Fitting a minibinder to a YwqK family antitoxin

Nonpolar side chains gain from being buried, whereas charged ones pay for losing their water unless they find a partner. The binding site on this YwqK family antitoxin from Bacteroidota mixes both kinds across its strands and loops, and our 68-residue minibinder has to accommodate them together. All structures and binding effects here are computed, not measured in a laboratory.

Target sequence: MASSIEYRQGKKHGLYRKWYEEGLLSFESEYLDGKQHGTARTWWRNGILRSESNFLNGVPNGVQKQWYSSGALFKKINLVNGKEQGLQQAWRRNGKLYINYEARNGRIFGLKRATLCYQLDDESLKLDEDE

Starting binder sequence: NDEYEESDEAVEQDFRFFKSAFRNFVAERRENGEPVTRADVFRFAELYLMPETVQAYRPEILALLAEQ

This is the structural model for those sequences.
Amino acid sequence: MASSIEYRQGKKHGLYRKWYEEGLLSFESEYLDGKQHGTARTWWRNGILRSESNFLNGVPNGVQKQWYSSGALFKKINLVNGKEQGLQQAWRRNGKLYINYEARNGRIFGLKRATLCYQLDDESLKLDEDE
Amino acid sequence: NDEYEESDEAVEQDFRFFKSAFRNFVAERRENGEPVTRADVFRFAELYLMPETVQAYRPEILALLAEQ
Repeated sequence: MASSIEYRQGKKHGLYRKWYEEGLLSFESEYLDGKQHGTARTWWRNGILRSESNFLNGVPNGVQKQWYSSGALFKKINLVNGKEQGLQQAWRRNGKLYINYEARNGRIFGLKRATLCYQLDDESLKLDEDE
Repeated sequence: NDEYEESDEAVEQDFRFFKSAFRNFVAERRENGEPVTRADVFRFAELYLMPETVQAYRPEILALLAEQ
């Protein structure tokens, strides 16, 4: 996997990029004085956007999104200074909302259900069938 | 259906977000004298990690609970 990294005075500064071996972009992140800053993006090998994340001085800040390899939205996360703030949502591949809660200063409000993956021990026979 | 290929960097970034969110939650619970459970660690894992990643890295996810 090829990579390109920009530096200023020994610290990452500018764009950090990586590619799949066939030449498609796999990862791109902005850096300011050694820390992630601005937007970071990842892609599926099929070229579809996988994630779009935002950082301020190395800390996740703002909206964070991810998509399934099909292009369907997987999740939308809101962070302020690295902590969950506001609405946190996740969808199954079929579009069913299965995580939906509000966070305020680290406290969680509202109901959410994560019904399948962490219940995937020996009993995980009902994984994602119609949800 | 060969729908799922991603880079190591993408998975590593997901884990950074997951670990950060979970550790912030643990700090809040510890401040209030409240326990942290297996359900808690997986609630955060399922929000921050792809479903296939949660399945593949279950021991590593549980190890975070032991670190607390």

Each candidate makes several replacements in the working design, the best binder so far, and these carry forward only if the candidate improves on it.

The binder with Y4E, A10N, F17W and E52D is predicted to underperform the starting design. In helix 1, binder Phe17 lies against target Ser53, Phe55, Pro60, Gln64 and Leu79, but the bulkier tryptophan keeps only Phe55. The binder's opening loop also gives up Tyr4's contact with target Trp44. Either loss may contribute.

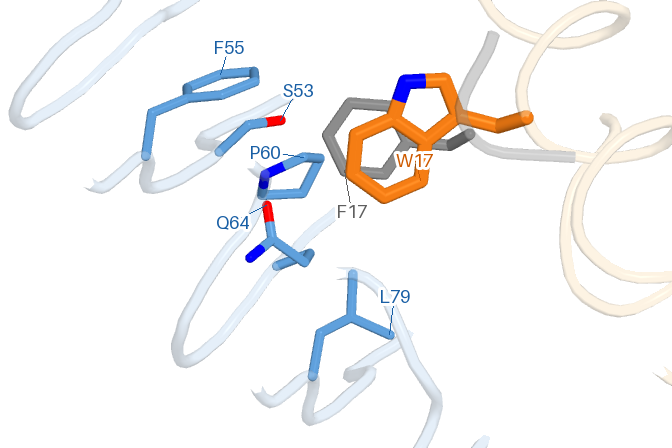
F17W near target Phe55, Pro60 and Leu79, with the old side chain gray, the new one orange and target residues blue. In every panel, a dashed line is a polar contact in that particular model; a bond that most other predictions lack is treated as absent in the text.

Variant E6N, R43D, E46V behaves in the model as a severely compromised binder. Binder Glu46, in helix 2, hydrogen-bonds to the backbone of target Cys117 and Tyr118, which valine's side chain cannot do. In the opening loop, E6N reduces a salt bridge with target Arg50 to a hydrogen bond.

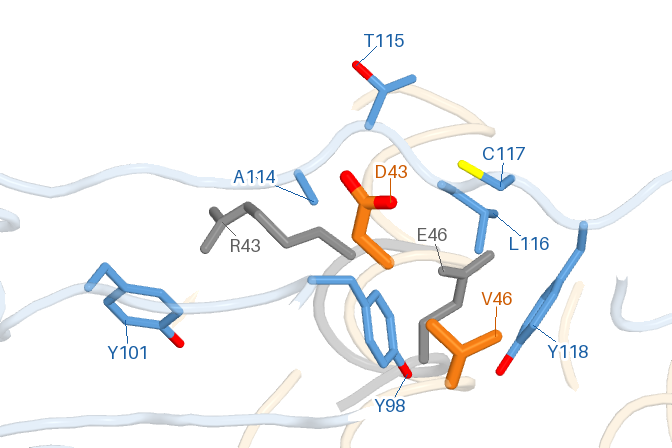
E46V and R43D near target Tyr98, Cys117 and Tyr118.

Following E9D, Q13R and E46H, predicted binding is greatly enhanced, and this candidate becomes the working design. Binder His46 leaves the glutamate's partners to rest against target Tyr98, a plausible pairing of rings, and hydrogen-bonds to it through its own backbone. The binder shifts, bringing its Phe25, Glu28 and Arg29 onto the target loop at Asn105 and Gly106. These gains apparently outweigh the salt bridge to target Lys18 lost with E9D.

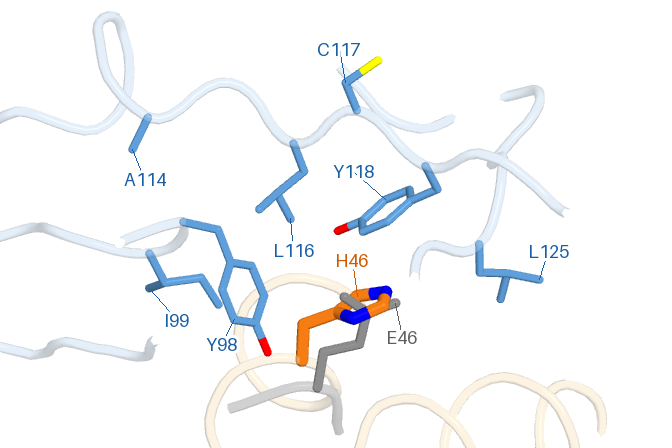
E46H near target Tyr98, Cys117 and Tyr118.

We try E5D, F17L and E52Y, and modelled binding drops sharply. Leucine at binder position 17 keeps target Pro60 but loses Phe55. In helix 3, neutral tyrosine cannot reproduce binder Glu52's salt bridge with target Arg93, and the binder as a whole moves.

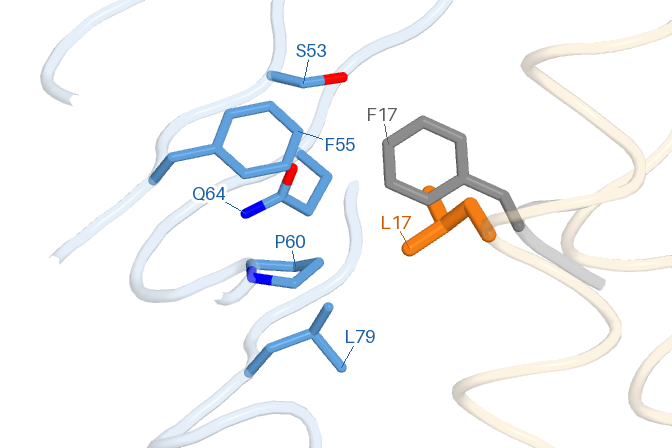
F17L near target Phe55 and Pro60.

As far as predicted binding goes, E5D, A10Q, H46I and L47Y are together highly detrimental. Binder Leu47, in helix 2, normally nestles among target Ile77, Gln89, Ile99 and Tyr101, where tyrosine may be too large. The candidate has no reliably modelled position, so this inference rests on the old contacts alone.

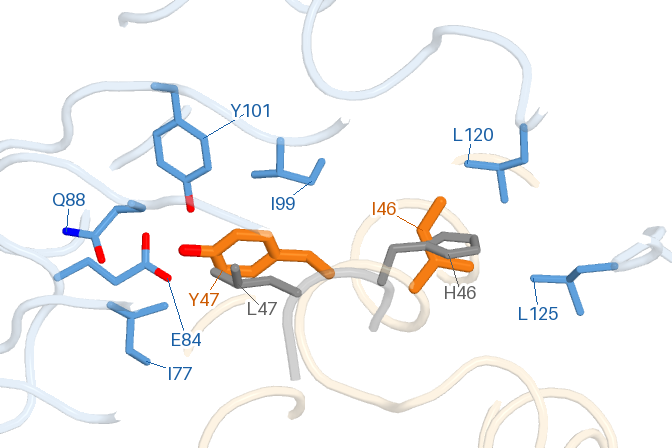
L47Y and H46I near target Ile77, Ile99 and Tyr101.

The binder with D8P, N24F, F44K and M50G is predicted to fall far short of the working design. Binder Met50, in the loop after helix 2, lies against target Trp44, Gln66, Tyr68 and Phe74. Its flexible thioether suits such aromatic surroundings, and glycine forfeits nearly all this contact. The new binder Lys44 bonds to target Glu84 and Tyr101, evidently without making up the difference.

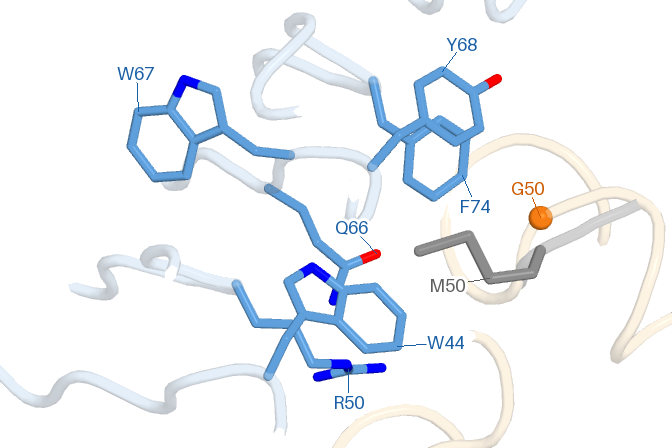
M50G near target Trp44, Tyr68 and Phe74.

Variant F25W, E34K, R58K behaves computationally as a much poorer binder, with no dependable placement. E34K reverses a loop charge that pairs with target Arg107, probably turning attraction into repulsion. F25W may also crowd target Gly106, while binder Arg58 has no lasting contact to lose.

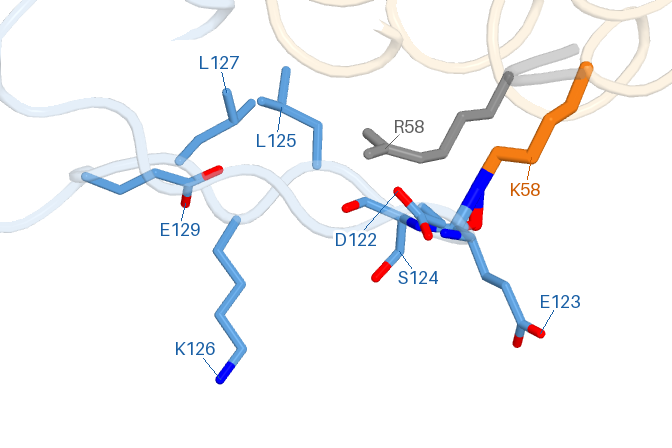
R58K near target Asp122, Glu123 and Leu125.

Following A21S, N24H, R43L and F44K, predicted binding is enhanced, and these replacements join the working design. In helix 2, binder Leu43 lies against target Ile99 and Tyr101, a nonpolar match, where arginine met Tyr101 and Ile108. Binder Phe44 merely touched target Glu84, whereas lysine adds a salt bridge to it and a hydrogen bond to Tyr101. In helix 1, N24H trades a hydrogen bond to the backbone of target Gly82 for packing on Gly82 and Lys83. Since F44K also appears in a rejected candidate, its bonds alone do not guarantee a gain.

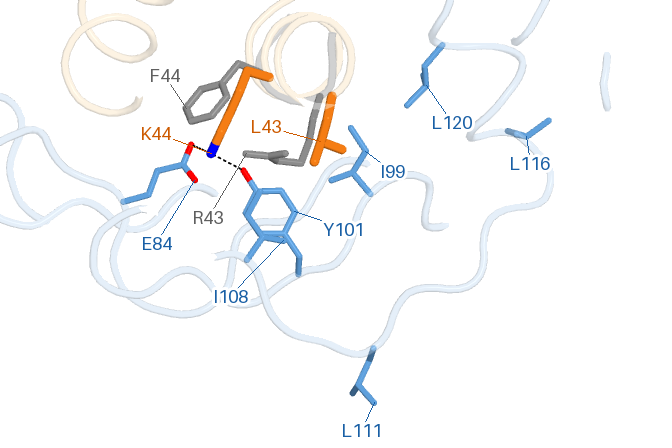
R43L and F44K near target Glu84, Ile99 and Tyr101.

We try F17M, E28K and L49Q, and computed binding falls steeply. In helix 1, E28K loses a hydrogen bond to the backbone of target Gly106 and contact with Lys83, perhaps through repulsion between the lysines. Methionine at binder position 17 fails to hold target Pro60.

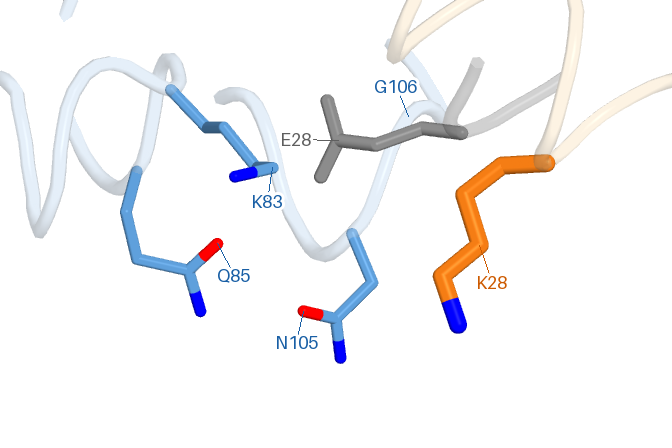
E28K near target Lys83, Asn105 and Gly106.

For predicted binding, the combination F17K, F42L and K44R is strongly detrimental. Arginine retains the charge of binder Lys44 but loses its bonds to target Glu84 and Tyr101, suggesting that geometry matters as well. Binder Lys17 finds a hydrogen bond to target Ser53, yet helix 1 loses contacts with target Gly82 and Gly106.

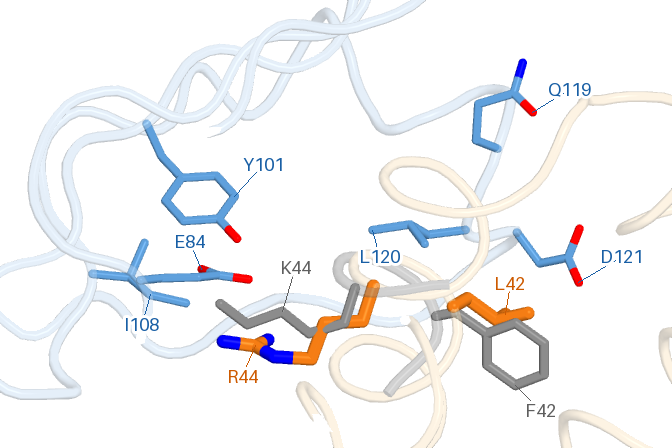
K44R and F42L near target Glu84, Tyr101 and Leu120.

The binder with F17Y, F25N, H46A and V54T is expected to underperform the working design by a wide margin. Alanine at binder position 46 makes a backbone hydrogen bond to target Tyr98 but lacks the ring that covered Tyr98 and Leu120. F25N loses target Gly106, and the binder shifts. A new contact between binder Thr54 and target Leu125 seems insufficient compensation.

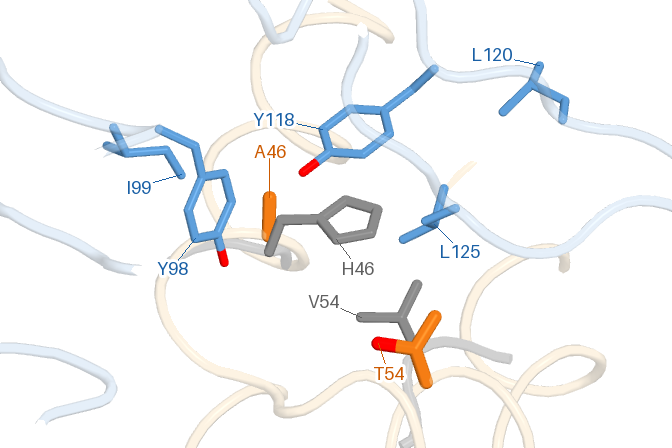
H46A and V54T near target Tyr98, Leu120 and Leu125.

Variant R13H, K44F, L47R behaves in the model as a greatly weakened binder. Of the packing partners of binder Leu47, arginine keeps only target Tyr101, plausibly because its charge is ill suited to Ile77 and Ile99. K44F removes the salt bridge to target Glu84. The binder repositions, with its His13 against target Ser53 and Phe55.

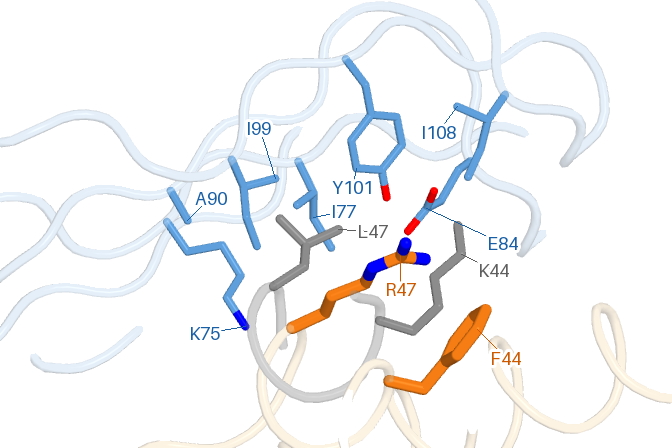
L47R and K44F near target Ile77, Glu84 and Tyr101.

Following E28F, L43E, L47G and R58K, predicted binding is much reduced, and the binder's placement is uncertain. Binder Leu43 and Leu47 both cover target Ile99 and Tyr101 in the working design. Putting a charge at one and removing the other's side chain probably undoes that hydrophobic contact.

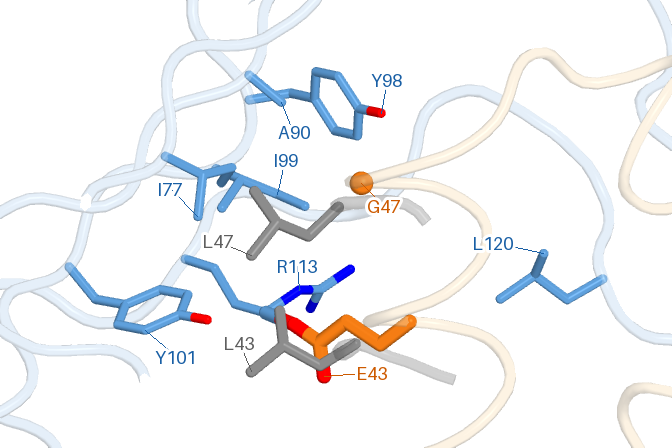
L47G and L43E near target Ile77, Ile99 and Tyr101.

We try F25H, H46V, Y48F and V54L, and modelled binding plummets, leaving no trustworthy arrangement. Binder Tyr48, at the end of helix 2, rests on target Ile77 and hydrogen-bonds to Glu84. Phenylalanine lacks the hydroxyl for that bond, although losing the binder's His46 ring from target Tyr98 could matter as much.

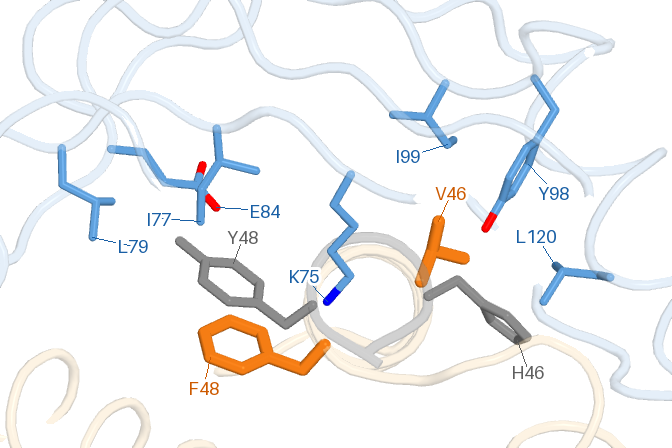
H46V and Y48F near target Ile77, Glu84 and Tyr98.

As far as computed binding goes, R13S, R38I, F42W and L49K are very harmful together. Isoleucine cannot maintain the salt bridge from binder Arg38, in helix 2, to target Asp121. R13S should relieve repulsion from target Lys18, but without a reliable complex the contacts cannot settle the cause.

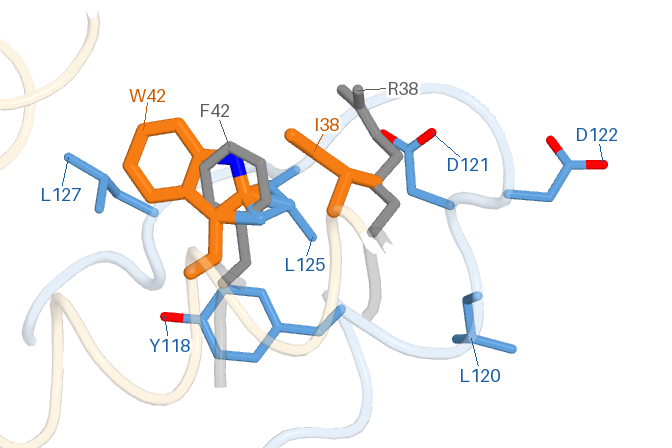
F42W and R38I near target Leu120 and Asp121.

The binder with E34D, F42V and L47Y is predicted to trail far behind the working design. As with the earlier L47Y candidate, no convincing placement emerges, consistent with limited room beside target Ile77 and Ile99. Shortening binder Glu34 may also strain its salt bridge to target Arg107.

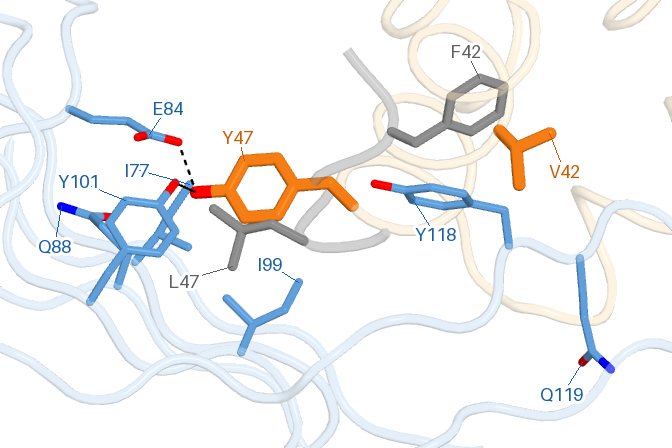
L47Y and F42V near target Ile77, Ile99 and Tyr118.

Variant E5P, Y48R, M50G behaves in the calculation as a badly compromised binder whose position is unresolved. Binder Glu5 has no persistent partner, so the likelier causes are the loss of Tyr48's ring from target Ile77 and of binder Met50 from target Trp44, Tyr68 and Phe74.

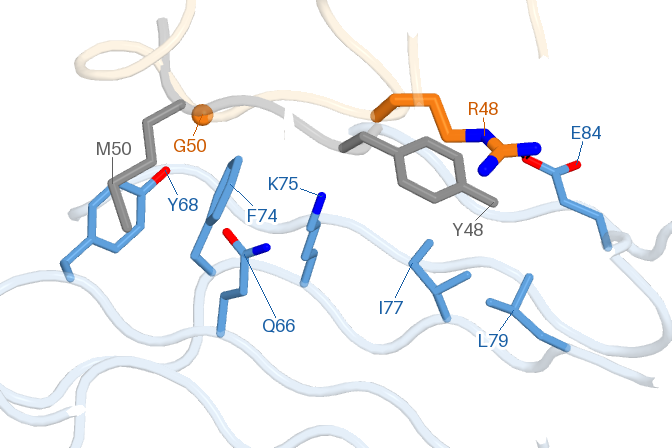
Y48R and M50G near target Tyr68, Phe74 and Ile77.

Following E28D, L49I, P51L and R58D, expected binding is sharply reduced, and the complex cannot be modelled with confidence. Aspartate may be too short to reach the backbone of target Gly106 as binder Glu28 does. In helix 3, R58D may bring a negative charge near target Asp121.

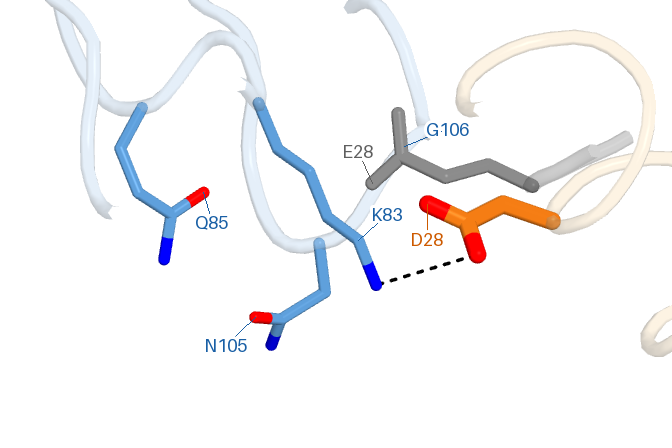
E28D near target Lys83, Asn105 and Gly106.

The best design overall therefore carries E9D, Q13R, A21S, N24H, R43L, F44K and E46H. Its interface is confidently modelled, and it is predicted to bind far better than the starting design.

Final binder sequence: NDEYEESDDAVERDFRFFKSSFRHFVAERRENGEPVTRADVFLKAHLYLMPETVQAYRPEILALLAEQ

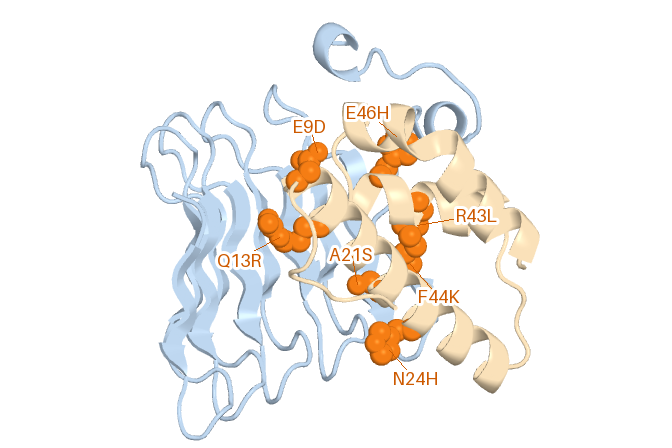
The final complex, with the target pale blue, the binder pale orange and side chains that differ from the start as orange spheres.

Because no replacement is tested alone, the preferences of single positions remain inferences. In and just after binder helix 2, the predictions favor leucines at 43 and 47 over target Ile99 and Tyr101, a histidine ring at 46 against target Tyr98, and methionine at 50 among target Trp44, Tyr68 and Phe74. Binder Lys44 and Tyr48 supply polar partners for target Glu84. In helix 1, they favor phenylalanines at 17 and 25 against target Pro60 and Gly106, with binder Glu28, Arg29 and Asn32 bonding to the target's loop backbone. Around this core, binder Asp14, Glu34, Arg38 and Glu52 pair with target Arg50, Arg107, Asp121 and Arg93, respectively.

The predictions disfavor candidates that put tyrosine, arginine or glycine at binder position 47, an aliphatic side chain at 46 or glycine at 50, and those that remove or reverse the charges in these salt bridges. Even lysine to arginine and glutamate to aspartate deserve caution, since this target appears to want the matching length and shape as well as the matching charge.